The target is the HicB-like antitoxin of toxin-antitoxin system domain-containing protein from the Parcubacteria group.

Target sequence, possibly one domain of the protein: MFMLNERKYTIETEQETDGRWIAEVLEIPGVLAYGDTLEQAQANVEALTFRIMAEEIEENTSKNVFGFSNIAFSLS

Starting minibinder sequence: NKKKFSSKELRNAIRKQFIKDFGVMPPLAVAEKFLDAVTGKGEDERMFHRQLEKMAKFYGIPSLKEKKGQDEFKEKLKKAVEDFIKENQ

A model of the two together, with the target as the first chain:
């Protein structure tokens, strides 16, 4: 049976009392970013996630991953 | 005069402290944010505490769920970075 290897991340956002937005990727602990708008906070946390994935690829932390990956972000 | 260290070496010093105290290894990009916090280059203190709180909930680390434990660990991270620099001069 062929199975697609997909990475799906959930972004949760919140506006802080000082007006800044904070975004979190729930599946990776400690992945948070601020932004002046919801869209900027989302972009910043997505960028951080991509840097983490680039690190995994460079260090071969997945050790012969089994196929191709789709990477998707969805707001909660 | 003094040896200049790459960001990756300093981020790994942060990761080693996480491994030593809690047996977890954050990604280098996450360790970078902790490094920034302890060297005074980071966002405000709120981001540091929110990051530790989320890691504490995810990994089940009781000492990091409260501000006092988070502040104590911040001092350990700061010391780990300082010790790395001192030992590798």
């Amino acid at each position: 049976m062929f199975m697609l290897n997909e990475r799906k991340y959930t972004i949760e956002t919140e506006q802080e009392t000082d007006g800044r937005w904070i975004a979190e990727v729930l599946e990776i602990p400690g992945v948070l970013a601020y932004g002046d708008t919801l869209e900027q906070a989302q972009a910043n946390v997505e960028a951080l996630t991509f840097r983490i994935m680039a690190e995994e690829i460079e260090e071969n932390t997945s050790k012969n991953v089994f196929g191709f990956s789709n990477i998707a972000f969805s707001l909660s | 005069n003094k040896k200049k260290f790459s960001s990756k070496e300093l981020r790994n010093a942060i990761r080693k402290q996480f491994i030593k105290d809690f047996g977890v290894m954050p990604p280098l990009a996450v360790a970078e944010k902790f490094l920034d916090a302890v060297t005074g280059k980071g966002e405000d203190e709120r981001m540091f505490h929110r990051q530790l709180e989320k890691m504490a909930k995810f990994y089940g680390i009781p000492s990091l769920k409260e501000k006092k434990g988070q502040d104590e660990f911040k001092e350990k991270l700061k010391k780990a970075v300082e010790d790395f620099i001192k030992e590798n001069q």

Every structure and change in binding described here is a computed prediction, with nothing measured.

## Step 1: D44P/A56G

The binder's loop residue Asp44 forms a salt bridge with target Arg20, while Ala56 in helix 3 has no lasting contact. Does the D44P/A56G variant enhance binding?

No, it reduces predicted binding, so the starting sequence remains the working design. Pro44 rests against target Tyr34 but cannot pair with a charge. Gly56 makes no lasting contact and may loosen its helix, so either replacement could be responsible.

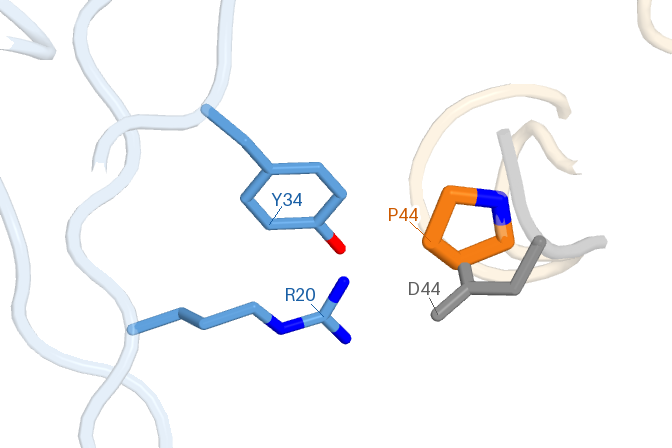
D44P beside target Arg20 and Tyr34, with the old side chain gray, the new one orange and target residues blue. The close-ups each come from a single predicted structure, whose polar contacts are dashed; the text counts only contacts that most of the models share.

## Step 2: M47W/F58W

In binder helix 3, Met47 lies against target Leu32, Ala33 and Tyr34, and Phe58 against target Pro29. True or false: M47W/F58W would favor binding.

False; it is predicted to disfavor binding and is dropped. Trp58 reaches additional target residues, Leu26 and Glu27, but Trp47 loses Ala33 and binder Met55 leaves Pro29. The bulky rings may disturb the fit of their neighbors.

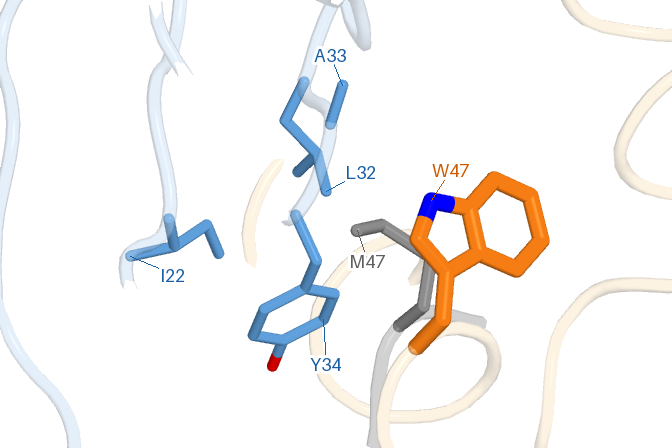
M47W with target Ile22, Leu32, Ala33 and Tyr34.

## Step 3: E43D/K54R

Binder loop residue Glu43 only grazes target Tyr34. Lys54, in helix 3, lies against target Leu32 and forms a salt bridge with Glu24. Judge the E43D/K54R variant: does binding drop?

No, predicted binding holds about steady, and the working design stays. Arg54 reproduces the lysine's contacts, as suits another long, positive side chain, and Asp43 gives up only a marginal one.

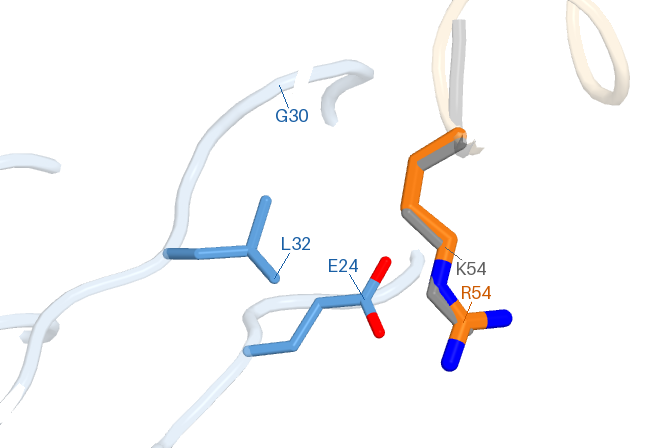
K54R with target Glu24, Gly30 and Leu32.

## Step 4: R15E/E43Q

Arg15 in binder helix 1 forms a salt bridge with target Glu55, and Glu43 still skims Tyr34. What does R15E/E43Q do to binding?

It impairs modelled binding and is discarded. Neither new residue holds a contact. Since position 43 contributed little, the likelier cause is the negative charge now facing an acidic stretch of target helix.

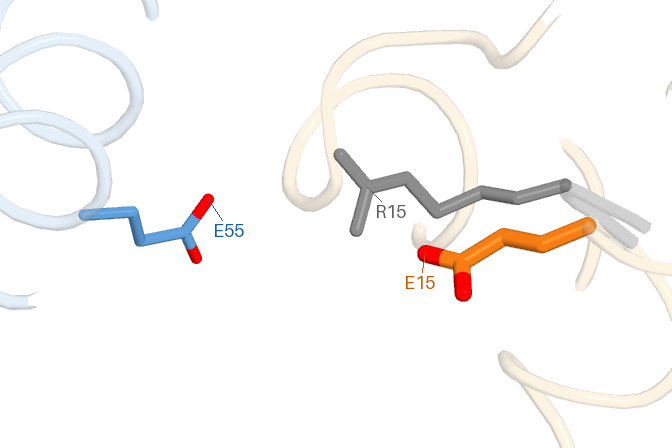
R15E near target Glu55.

## Step 5: D44L/F58Y

Binder Asp44 pairs with target Arg20, and Phe58 covers target Pro29. How would you describe the impact of D44L/F58Y on binding?

Strongly negative, by prediction, and the pair is rejected. No reliable bound arrangement emerges, so new contacts cannot be described. Leucine cannot keep the salt bridge and tyrosine adds a polar hydroxyl, but their effects cannot be separated.

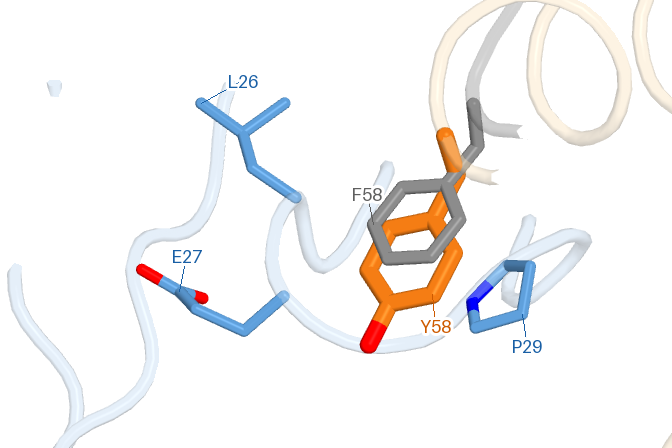
F58Y with target Leu26, Glu27 and Pro29.

## Step 6: K2L/K54N

Lys2, near the binder's N-terminus, has no lasting target contact, while Lys54 meets target Glu24 and Leu32. Which binds more tightly, the K2L/K54N variant or the working design?

The variant, according to the prediction, and it becomes the working design. Asn54 hydrogen-bonds to target Glu24 and the Gly30 backbone while still touching Leu32. Binder Lys33 gains a hydrogen bond to the Leu32 backbone, Arg50 reaches target Ile22, and Met55 reaches Gly30. The short amide may let the surfaces settle closer. Leu2 stays off the interface, though a contribution from it cannot be excluded.

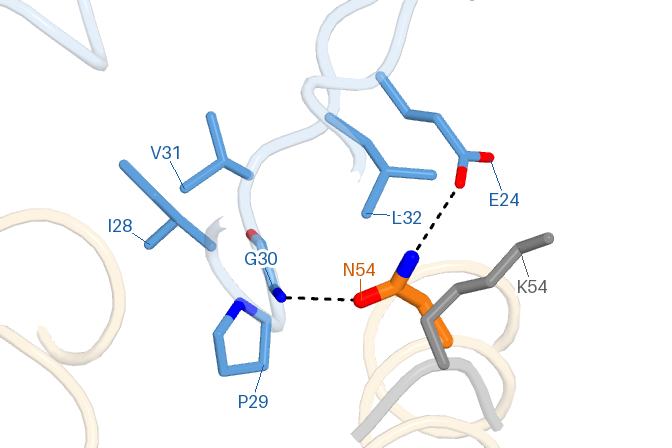
K54N with target Glu24, Gly30, Leu32 and their neighbors.

## Step 7: R15N/R46H

In the new working design, Arg15 forms a salt bridge with target Glu59, and Arg46 in helix 3 forms one with target Glu16. Does R15N/R46H enhance binding?

No, computed binding falls, and both arginines stay. Asn15 loses contact, and His46 offers Glu16 only a hydrogen bond. These glutamates probably prefer long, positively charged partners.

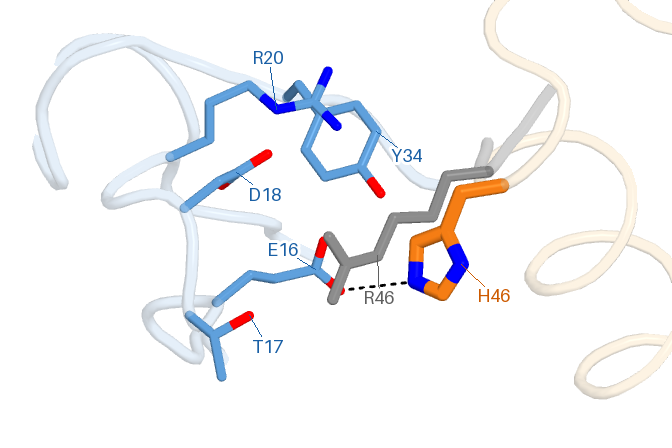
R46H with target Glu16, Arg20, Tyr34 and nearby residues.

## Step 8: M47W/F58Y

Binder Met47 now touches target Ile22, Leu32, Ala33 and Tyr34, and Phe58 remains on Pro29. True or false: M47W/F58Y would favor binding.

False; it is expected to disfavor binding greatly and is set aside. Tyr58 keeps Pro29. Trp47 keeps Tyr34 and hydrogen-bonds to the Leu32 backbone, but loses Ile22 and Ala33, while binder Lys33 loses its own bond to that backbone. A rigid ring seems to fit these target strands less well than flexible methionine.

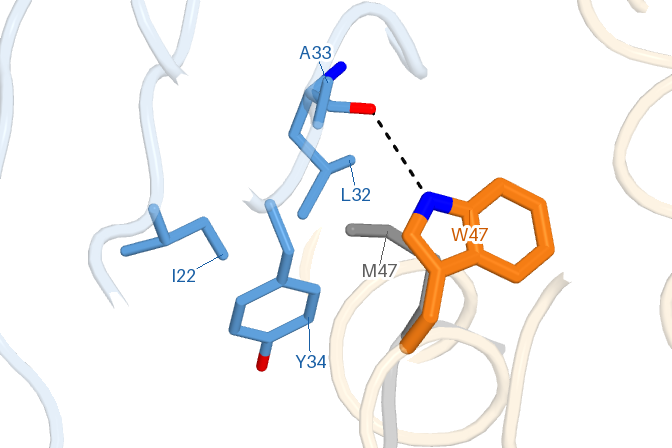
M47W against target Ile22, Leu32, Ala33 and Tyr34.

## Step 9: M47I/M55V

Binder Met47 spans the target strands, and Met55, two helical turns along, touches target Pro29 and Gly30. Judge the M47I/M55V variant: does binding drop?

Yes, predicted binding drops sharply, so both methionines remain. Ile47 keeps only Leu32 and Tyr34, Val55 keeps only Pro29, and binder Lys33 again loses its backbone hydrogen bond. Being hydrophobic is apparently not enough, as these shorter, branched side chains lack methionine's reach.

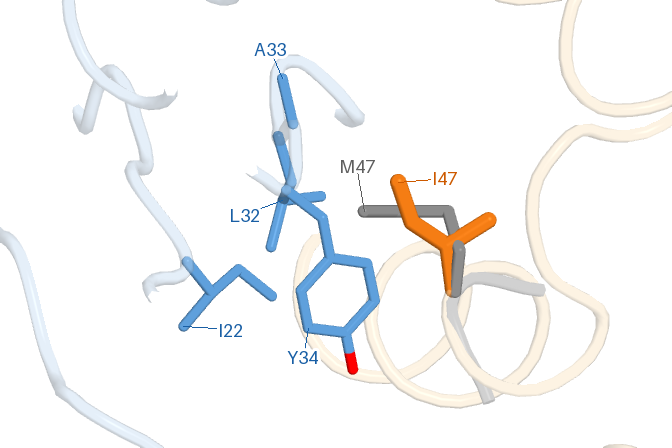
M47I with target Ile22, Leu32, Ala33 and Tyr34.

## Step 10: P27L/F58E

Pro27, in the loop before binder helix 2, rests on target Ile52, and Phe58 on target Pro29. What does P27L/F58E do to binding?

It severely impairs predicted binding and is not kept. The complex has no dependable modelled arrangement. Leucine may relax a loop that proline held in shape, and glutamate brings charge to a nonpolar contact, but both explanations are tentative.

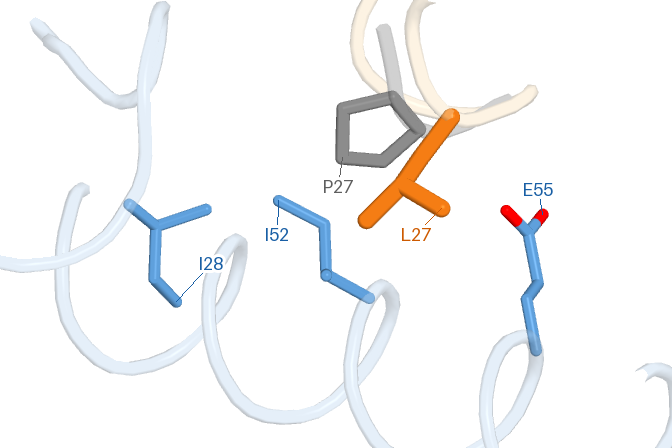
P27L with target Ile28, Ile52 and Glu55.

## Step 11: M47W/Y59I

Binder Met47 covers the patch around target Leu32, while Tyr59 in helix 3 helps enclose target Pro29. How would you describe the impact of M47W/Y59I?

Very negative, most likely, and the working design stands. The prediction yields no trustworthy placement of the binder. Trp47 has accompanied a setback each time, so the cost of removing the ring at position 59 is unclear.

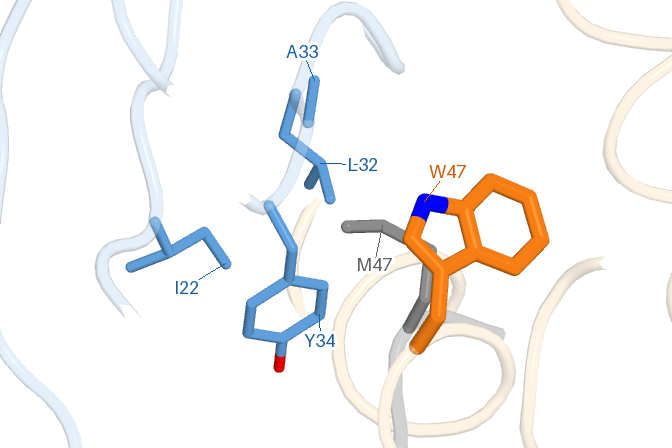
M47W beside target Ile22, Leu32, Ala33 and Tyr34.

## Step 12: R46Q/R50F

In binder helix 3, Arg46 pairs with target Glu16, and Arg50 pairs with Glu14 and Glu16 while touching Ile22. Which binds more tightly, R46Q/R50F or the working design?

The working design is predicted to, and it is retained. Gln46 hydrogen-bonds to Glu16 and Phe50 lies against Glu16 and Ile22, but their salt bridges are gone, and binder Met55 loses Gly30. Neutral contacts seem a poor substitute on this acidic strand.

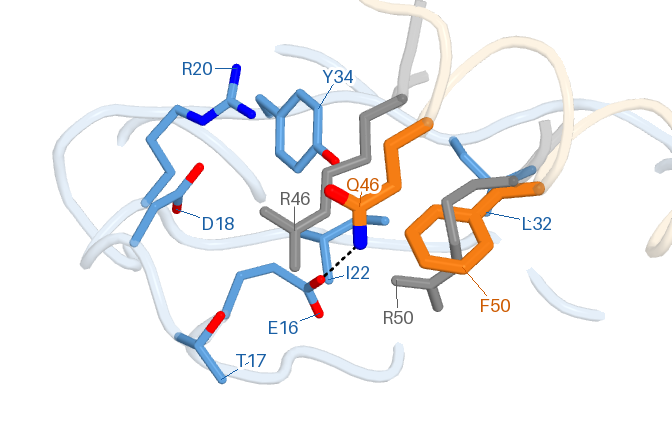
R46Q and R50F with target Glu16, Ile22 and surrounding residues.

## Step 13: L28Y/K33V

In binder helix 2, the Leu28 backbone hydrogen-bonds to target Glu55. Lys33 bonds to the target's Leu32 backbone and touches Leu48. Does L28Y/K33V enhance binding?

No, it greatly reduces modelled binding and is abandoned. Tyr28 lies against target Glu59 without the bond to Glu55, Val33 holds no contact, and binder Met47 loses Ile22. Helix 2 thus gives up two anchors, probably because valine is short and nonpolar and tyrosine shifts the backbone.

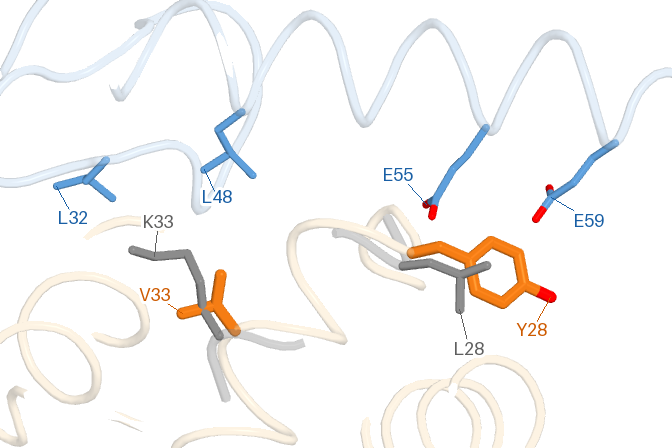
L28Y and K33V with target Leu32, Leu48, Glu55 and Glu59.

## Step 14: R11M/F58V

Arg11 in binder helix 1 forms a salt bridge with target Glu55, and Phe58 sits on target Pro29. True or false: R11M/F58V would favor binding.

False; the prediction is weaker binding, and neither replacement is kept. Met11 has no lasting contact, while Val58 still touches Pro29. The missing charge pair and the smaller surface offered to the proline could both contribute.

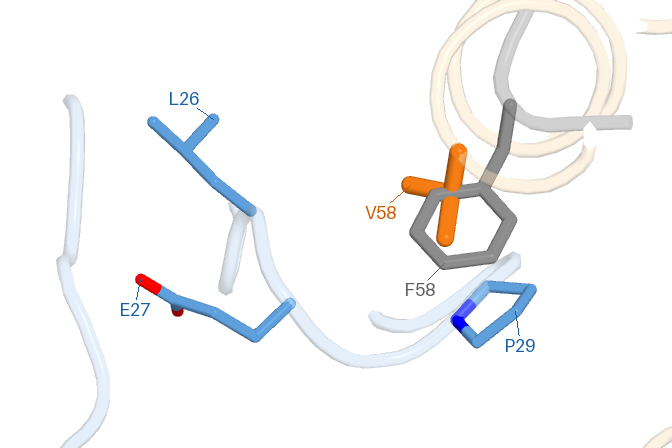
F58V with target Leu26, Glu27 and Pro29.

## Step 15: N54R/F58H

Binder Asn54 hydrogen-bonds to target Glu24 and Gly30 and touches Leu32, one turn from Phe58 on target Pro29. Judge the N54R/F58H variant: does binding drop?

Yes, it drops in the model, leaving the working design unchanged. Arg54 forms a salt bridge with Glu24 and keeps Leu32, but both it and binder Met55 lose Gly30. His58 stays on Pro29. This fits a preference for a short amide at position 54, although the more polar ring at 58 may share the blame.

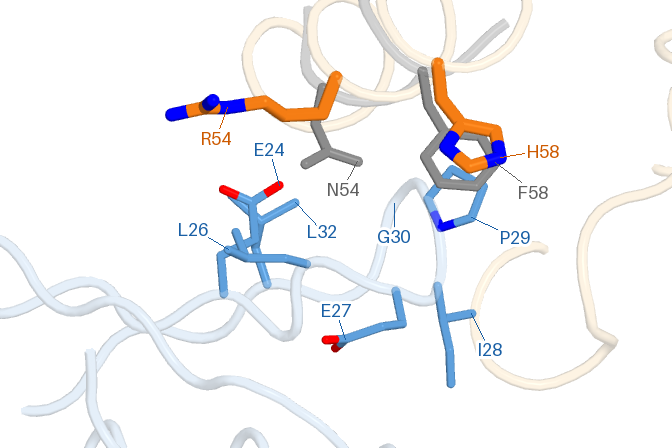
N54R and F58H with target Glu24, Pro29, Gly30, Leu32 and their neighbors.

## Step 16: D44S/M47R

Binder Asp44 pairs with target Arg20 and touches Tyr34, next to the patch that Met47 covers. What does D44S/M47R do to binding?

It is predicted to impair binding heavily and is rejected. Ser44 loses both contacts. Arg47 hydrogen-bonds to the target's Leu32 backbone but gives up Ile22 and Ala33. Binder Lys33 loses its bond to that backbone and ends up near target Arg51, where like charges may repel.

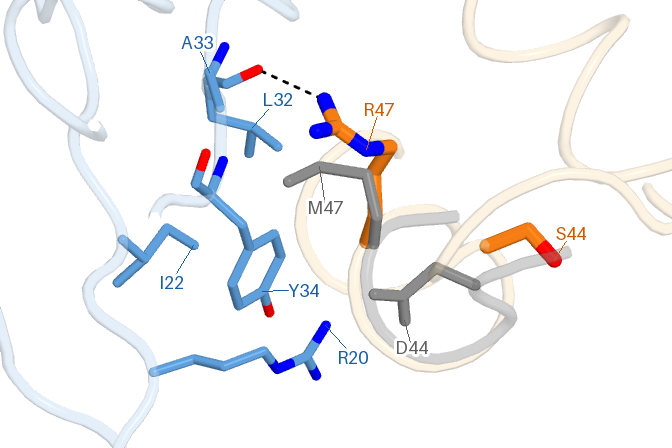
D44S and M47R with target Arg20, Ile22, Leu32, Ala33 and Tyr34.

## Step 17: D36N/Q51M

Asp36 in binder helix 2 has no lasting target contact, and Gln51 in helix 3 hydrogen-bonds to the target's Gly30 backbone. How would you describe the impact of D36N/Q51M?

Positive, by prediction, and this becomes the working design. Asn36 still makes no lasting contact and Met51 only brushes Gly30 and Leu32, so the contacts do not explain the gain. Removing a negative charge may help against an acidic target, or methionine may suit the nonpolar surroundings, but neither replacement is tested alone.

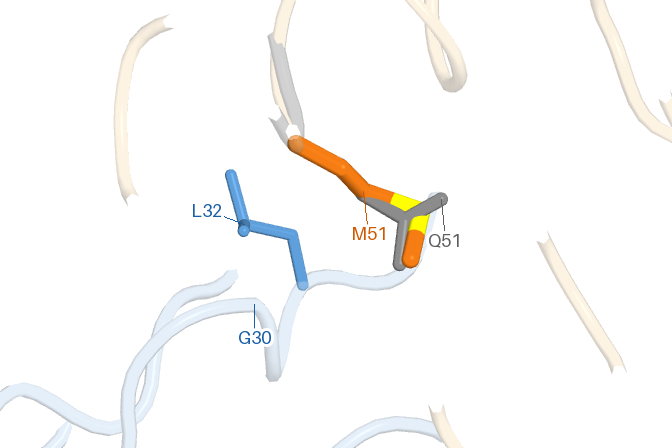
Q51M with target Gly30 and Leu32.

## Step 18: R46K/F58V

Binder Arg46 pairs with target Glu16, and Phe58 rests on target Pro29. Which binds more tightly, R46K/F58V or the working design?

The working design, as computed, and it stays. Lys46 preserves the salt bridge and Val58 touches Pro29, but binder Arg11 loses its bridge to target Glu55. Valine's smaller surface is a plausible cause, though lysine may also be an imperfect substitute.

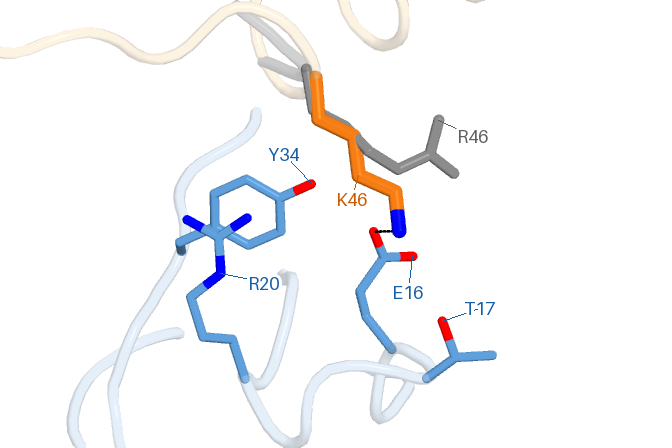
R46K with target Glu16, Thr17, Arg20 and Tyr34.

## What the target wants

The best design overall carries K2L/D36N/Q51M/K54N. It has a confidently modelled interface and is predicted to bind far better than the starting design.

Final sequence: NLKKFSSKELRNAIRKQFIKDFGVMPPLAVAEKFLNAVTGKGEDERMFHRMLENMAKFYGIPSLKEKKGQDEFKEKLKKAVEDFIKENQ

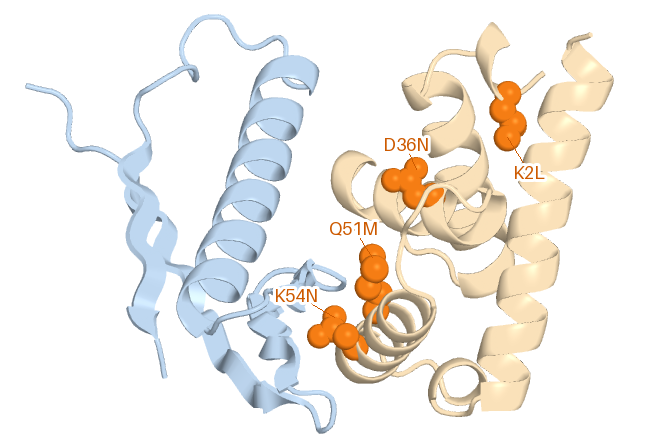
The final complex, with the target pale blue, the binder pale orange and the changed side chains as orange spheres.

The predictions favor a closely fitted nonpolar center. Flexible binder Met47 spans target Ile22, Leu32, Ala33 and Tyr34, while Met55, Phe58 and Tyr59 enclose target Pro29, and Pro27 meets target Ile52. Beside this center they favor a short amide, Asn54, bonding to target Glu24 and Gly30, and a long donor, Lys33, reaching the target's Leu32 backbone. The backbone of binder Leu28 and Ala29 holds target Glu55.

Around the edge they favor complementary charges. Binder Arg11 and Arg15 face target Glu55 and Glu59, Arg46 and Arg50 face the Glu14 and Glu16 patch, and binder Glu32 and Asp44 meet target Arg51 and Arg20.

They argue against bulky, branched or charged residues at position 47, against replacing Phe58, and against neutralizing or reversing the edge charges. Because replacements always come in pairs, these preferences are inferences, best supported at positions 47 and 58, where several different pairs point the same way.